User: The target is a DUF4878 domain-containing protein from unclassified Spirochaetota.

Target sequence: MKKIPVMMIACLLGVWQGCSDKPRHSGGFGGVFERLSRAQGLTEKRAYFTSDTVSAIDHAVSQGAVSERDKLSVLPRFDEKTKWEQVLMKVDGERGMIRIRYTDHPVENMIGLAMDFRMKKEKGTWKIDLADEIRTALQLRRNRSAAEYIQRVKKRY

Starting binder: KLSLEEAFIIIGAIVFFDSETGAQAFLALRNGPEQWGDPEFTKKIKAMLKQAIDESEDLSDDEKKALKEALD

All structures and effects of sequence changes here come from a model's predictions, not from measurements.

What happens on changing glutamine 24 to glutamate and arginine 30 to methionine in the binder's second helix? Gln24 hydrogen-bonds to the target's Leu75 and Arg77 backbone, while Arg30 pairs with its Glu133 but lies near its Arg118.

Reply: Predicted binding is improved, making this the current lead. Glu24 keeps the Arg77 bond, and Met30 rests against the target's Glu133 and Thr136. Removing a positive charge near Arg118 may help, though neither change is tested alone.

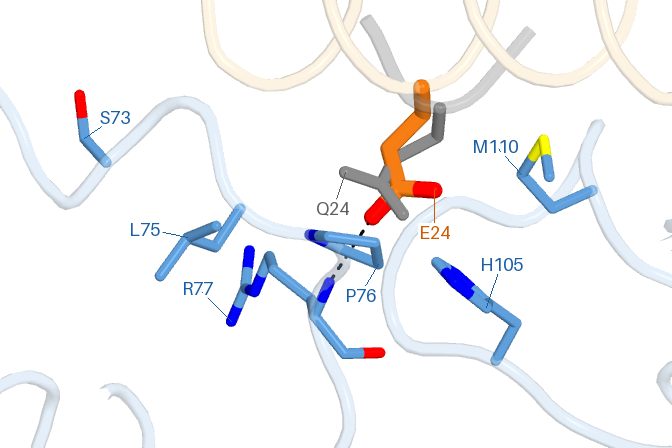
Glutamine 24 to glutamate near the target's Arg77 and His105, with the old side chain gray, the new orange and target residues blue. These views use one predicted model apiece and draw its polar contacts as dashes; the discussion ignores those that don't recur across predictions.

User: What about phenylalanine 26 to tyrosine and aspartate 58 to serine? Phe26, in the second helix, touches the target's Ala137; Asp58, in a loop, pairs with its Arg141.

Reply: Predicted binding is essentially unchanged, so the lead stays. Tyr26 hydrogen-bonds to the target's Glu133 and Ala137 backbone, while Ser58 loses the salt bridge. The effects may be small or may cancel.

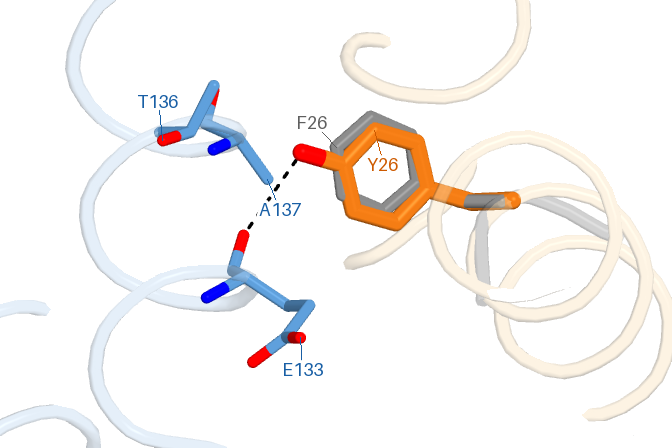
Phenylalanine 26 to tyrosine beside the target's Glu133 and Ala137.

User: And aspartate 18 to threonine in the first helix, with glutamate 63 to alanine in the fourth? They only graze the target's Arg141 and Arg144, respectively.

Reply: This variant scores level with the lead, which stays. Thr18 makes no lasting contact and Ala63 only brushes the target's Ile150, suggesting that both positions are peripheral.

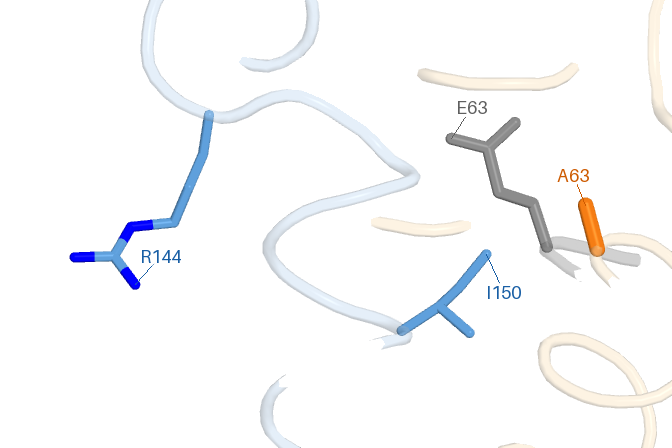
Glutamate 63 to alanine near the target's Arg144 and Ile150.

User: Suppose we change glutamate 24 to glutamine, methionine 30 to arginine and aspartate 58 to serine. The old residues contact the target's Arg77, Glu133 and Arg141, respectively.

Reply: By the model, this is less likely to bind. Gln24 regains the bond to the target's Leu75, but Arg30 touches Glu133 without a salt bridge, and Ser58 forms none either. Arginine may suit this spot less well than methionine.

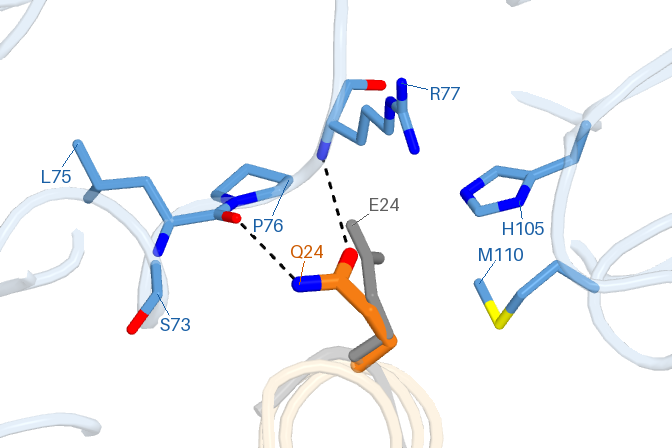
Glutamate 24 to glutamine beside the target's Leu75 and Arg77.

User: How about lysine 1 to isoleucine, leucine 2 to tryptophan and alanine 13 to methionine? At the binder's tip, Lys1 grazes the target's Arg156 and Leu2 touches Tyr149 and Ile150; first-helix Ala13 meets its Ala137 and Leu140.

Reply: Predicted binding is reduced. Trp2 lies against the target's Tyr149, Arg152 and Val153, and Met13 trades Ala137 for Thr136. The binder's Phe26 also loses Ala137, so Met13 may crowd a snug site.

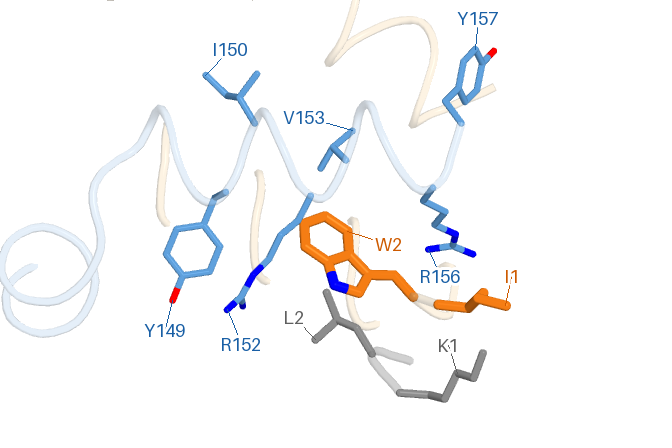
Leucine 2 to tryptophan and lysine 1 to isoleucine near the target's Tyr149, Val153 and Arg156.

User: What about leucine 4 to isoleucine, glutamate 24 to glutamine and phenylalanine 26 to tyrosine? First-helix Leu4 has no lasting target contact, Glu24 bonds to the target's Arg77 backbone, and Phe26 touches its Ala137.

Reply: The variant scores above the current lead and replaces it. Ile4 stays off the interface, while Gln24 bonds to the target's backbone at Leu75 and Arg77, and Tyr26 at Glu133 and Ala137. These bonds may anchor the helix together, though each change has also appeared in a variant that brought no gain.

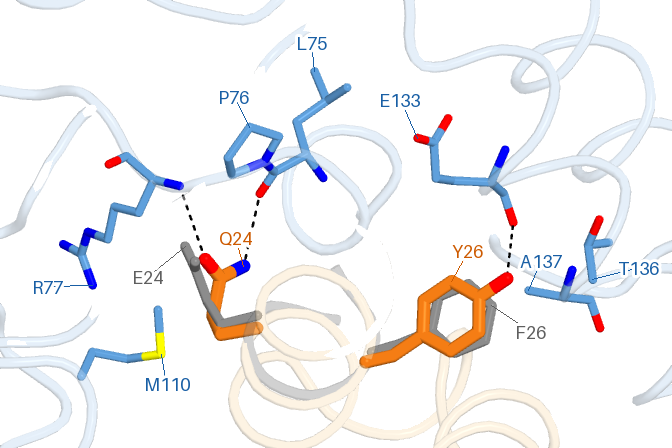
Glutamate 24 to glutamine and phenylalanine 26 to tyrosine with the target's Leu75, Arg77, Glu133 and Ala137.

User: And glutamate 63 to arginine with alanine 66 to serine? These fourth-helix residues brush the target's Arg144, Ala146 and Ile150.

Reply: Predicted binding stays about the same, and the lead is kept. Neither new residue holds a target contact, so this edge seems to contribute little.

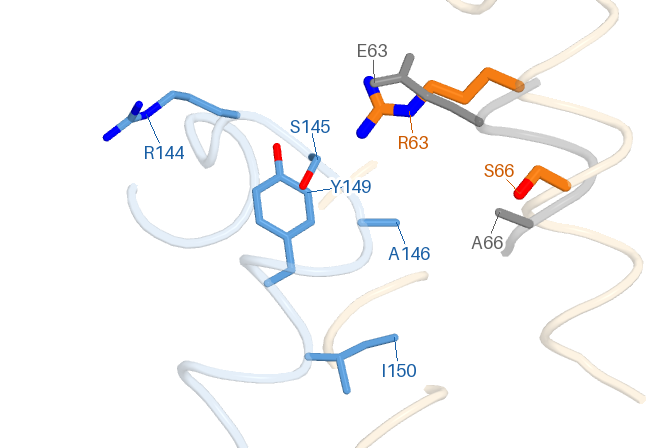
Glutamate 63 to arginine and alanine 66 to serine near the target's Arg144 and Ile150.

User: Consider phenylalanine 17 to aspartate and glutamine 35 to leucine. First-helix Phe17 sits among the target's Ala60, Ala65, Val66, Val74, Ala137, Leu138 and Arg141; Gln35, in a loop, bonds to its Ala114 backbone.

Reply: This is far less likely to bind, by the model. Asp17 pairs with the target's Arg141 but approaches its like-charged Asp70, and Leu35 loses contact. Leaving the hydrophobic pocket empty is probably the main cost.

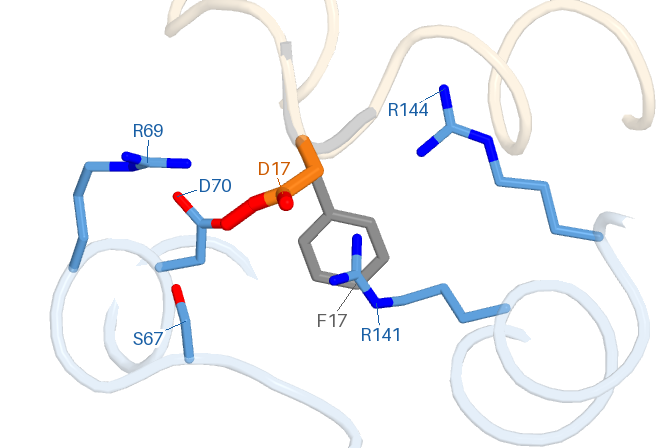
Phenylalanine 17 to aspartate near the target's Asp70 and Arg141, with the old binder laid onto the new pose.

User: What of leucine 2 to isoleucine, phenylalanine 17 to glutamate and glutamate 34 to asparagine? Leu2 touches the target's Val153, Phe17 fills the pocket, and loop residue Glu34 pairs with its Arg99.

Reply: Predicted binding is greatly reduced. Glu17 reaches the target's Ala65 and Val66 and pairs with Arg141, while Ile2 and Asn34 largely lose contact. A salt bridge seems a poor substitute for a buried ring.

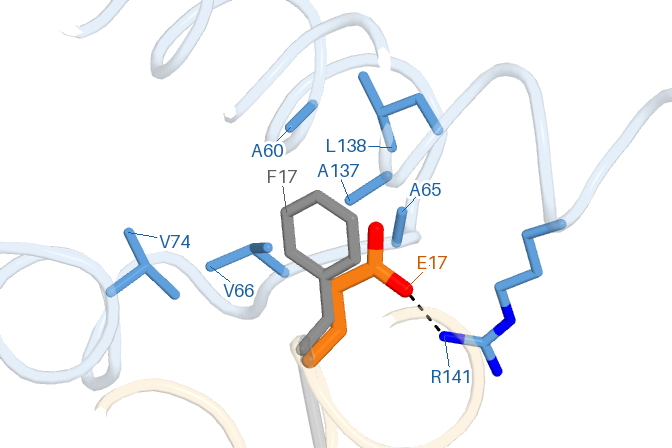
Phenylalanine 17 to glutamate among the target's Ala65, Val66 and Arg141.

User: And glutamine 24 to glutamate, tyrosine 26 to phenylalanine and methionine 30 to arginine? Gln24 and Tyr26 bond to the target's backbone, and Met30 touches its Glu133.

Reply: That scores below the lead. Arg30 bonds to the target's Thr136, but Phe26 lacks the hydroxyl for tyrosine's bonds and Glu24 loses Leu75. The lost bonds, the arginine or both could be responsible.

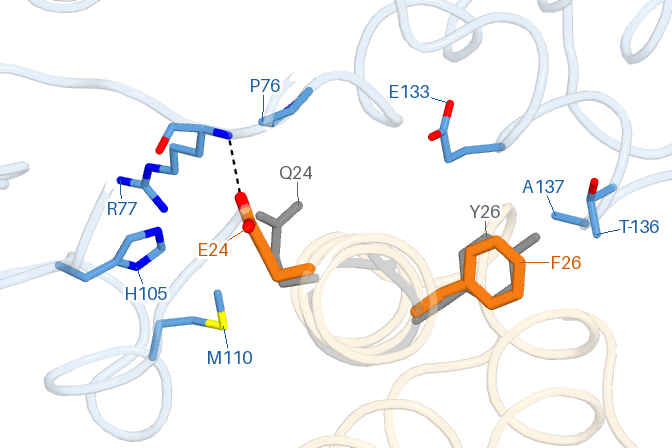
Glutamine 24 to glutamate and tyrosine 26 to phenylalanine near the target's Arg77, Glu133 and Ala137.

User: How about isoleucine 10 to glutamine, glutamine 24 to leucine and leucine 67 to phenylalanine? First-helix Ile10 touches the target's Tyr149, Gln24 bonds to its backbone, and fourth-helix Leu67 meets its Ile150.

Reply: The model makes this less likely to bind. Gln10 keeps the target's Tyr149, Phe67 shifts to Ala146, and Leu24 touches Val107 and Met110. Leucine's side chain cannot hydrogen-bond, which may explain the drop.

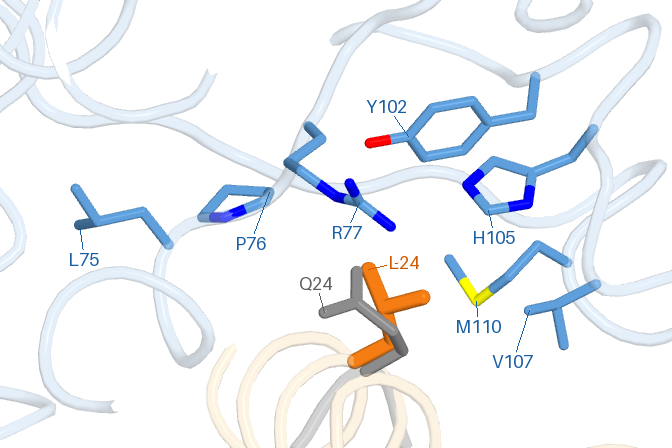
Glutamine 24 to leucine near the target's Arg77, Val107 and Met110.

User: What about isoleucine 14 to valine with phenylalanine 17 to tyrosine? First-helix Ile14 touches the target's Tyr149, and Phe17 occupies the pocket.

Reply: Predicted binding is about unchanged, so the lead stands. Val14 keeps its contact, and Tyr17 retains the pocket contacts while bonding to the target's Ile134 backbone. The ring appears to be what matters.

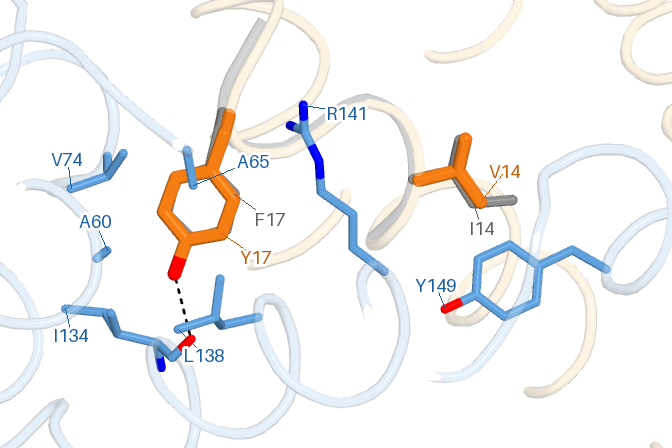
Phenylalanine 17 to tyrosine and isoleucine 14 to valine with the target's Val74, Ile134 and Tyr149.

User: Take leucine 2 to histidine, tyrosine 26 to leucine and leucine 27 to tyrosine. Leu2 touches the target's Val153, Tyr26 bonds to its Glu133 and Ala137, and neighboring Leu27 meets its Pro76 and Glu133.

Reply: This scores far below the lead. His2 and Leu26 largely lose contact, while Tyr27 reaches the target's Val74, Leu75 and Leu130. Its bulk may displace the helix, since the binder's Asn31 and Glu34 lose interactions with the target's Asp116 and Arg99.

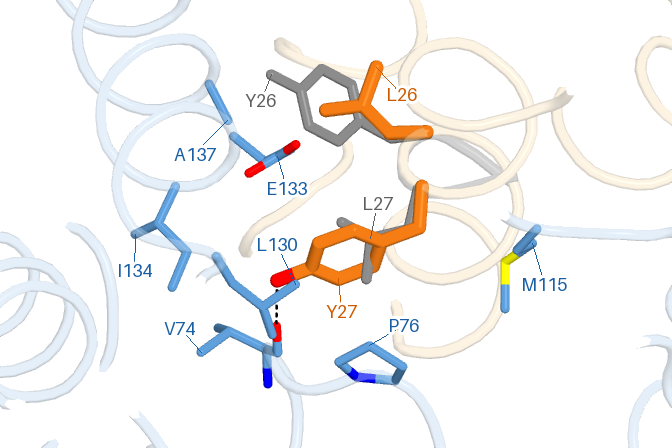
Leucine 27 to tyrosine and tyrosine 26 to leucine near the target's Val74, Leu130 and Ala137.

User: And phenylalanine 17 to alanine with phenylalanine 41 to valine? Phe17 fills the pocket, and third-helix Phe41 touches the target's Leu113.

Reply: Predicted binding is reduced. Val41 still meets the target's Leu113, but Ala17 reaches only Val66. The loss is milder than in the variants with acids at 17, suggesting that charge there adds to the cost of losing the ring.

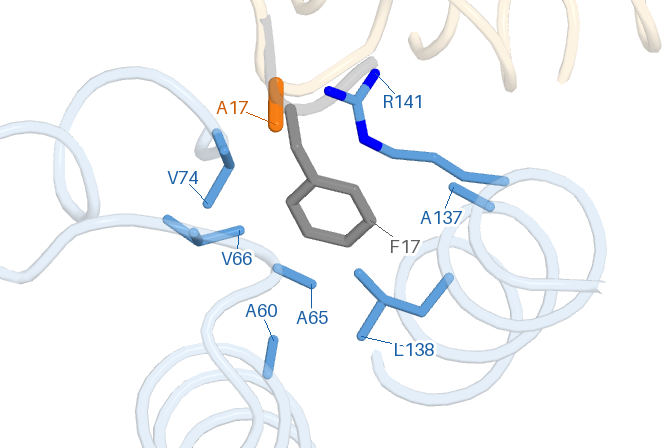
Phenylalanine 17 to alanine among the target's Val66, Val74 and Leu138.

User: What about lysine 1 to serine, glutamine 24 to glutamate and aspartate 58 to serine? Lys1 grazes the target's Arg156, Gln24 bonds to its Leu75 and Arg77, and Asp58 pairs with its Arg141.

Reply: It scores about the same as the lead, which stays. Neither serine holds a contact, and Glu24 keeps the bond to the target's Arg77 while touching His105. The Leu75 bond and the Asp58 salt bridge both look dispensable.

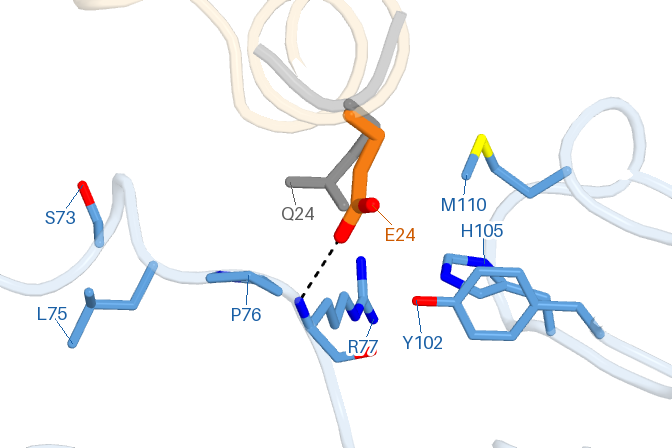
Glutamine 24 to glutamate beside the target's Arg77 and His105.

User: How about alanine 28 to leucine, aspartate 58 to leucine and alanine 66 to valine? Second-helix Ala28 touches the target's Met110, Asp58 pairs with its Arg141, and Ala66 brushes its Ile150.

Reply: By the model, binding is less likely. Leu28 adds the target's Leu113 and Met115, Val66 meets Ile150 and Lys154, and Leu58 loses the salt bridge. The binder's Gln24 also loses its Arg77 bond, so Leu28 may be nudging the helix.

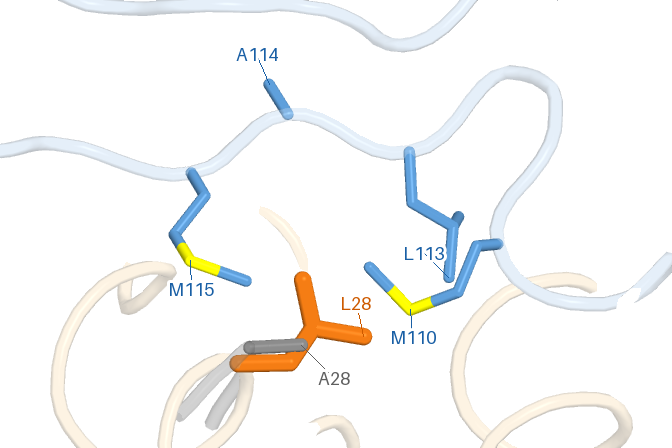
Alanine 28 to leucine against the target's Met110, Leu113 and Met115.

User: And lysine 1 to glutamate, glutamine 24 to asparagine and lysine 44 to glutamate? Lys1 grazes the target's Arg156, Gln24 bonds to its backbone, and third-helix Lys44 touches its Asn109 and Leu113 and bonds to its Ile111 backbone.

Reply: The variant scores below the lead. Glu1 has no lasting contact, Asn24 bonds to the target's His105 instead, and Glu44 keeps only Asn109. Asparagine may be too short to reach the backbone, and glutamate cannot donate lysine's hydrogen bond.

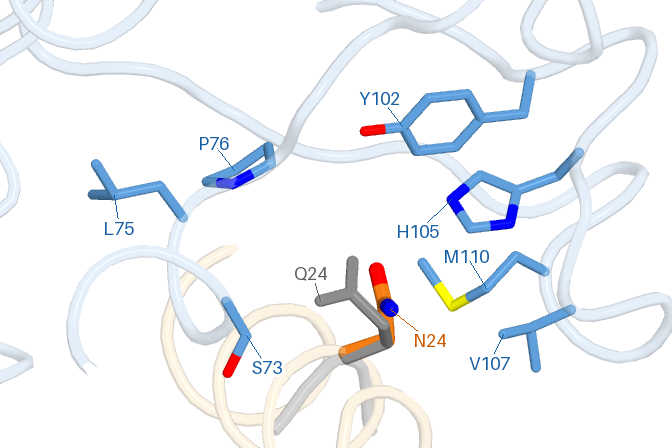
Glutamine 24 to asparagine near the target's Leu75, His105 and Met110.

User: Which design is best overall, and what does this target want?

Reply: The best is the current lead, which differs from the start by leucine 4 to isoleucine, phenylalanine 26 to tyrosine and arginine 30 to methionine. Its predicted binding is greatly improved, and the model is confident in its interface.

Final binder: KLSIEEAFIIIGAIVFFDSETGAQAYLALMNGPEQWGDPEFTKKIKAMLKQAIDESEDLSDDEKKALKEALD

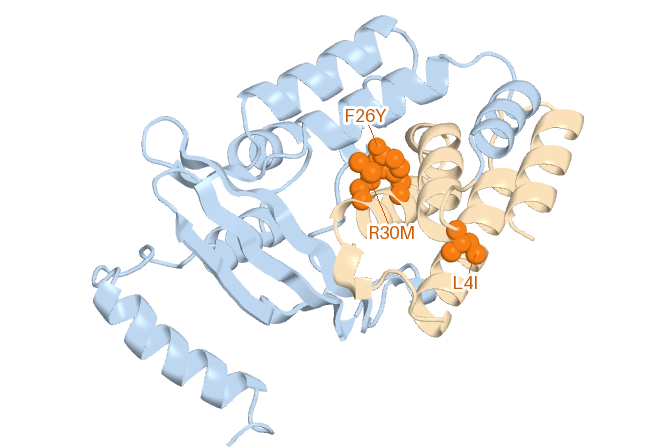
The final complex, with the target pale blue, the binder pale orange and side chains that differ from the start as orange spheres.

The predictions favor phenylalanine or tyrosine at binder position 17, filling the target's pocket around Val66, Val74 and Leu138. Along the second helix, they favor glutamine or glutamate at 24 to reach the target's Arg77 backbone, tyrosine at 26 to bond to its Glu133 and Ala137, and methionine over arginine at 30. Keeping the binder's small Ala13 and Ala28, its Leu27 and its backbone-bonding Lys44 also looks preferable, while positions 18, 58 and 63 seem tolerant.

Because the changes come in groups, these assignments are inferences. The predictions weigh most clearly against an acid at 17, and also against shrinking that residue, losing the backbone bonds at 24, or adding bulk at 13, 27 or 28, even when it brings new contacts.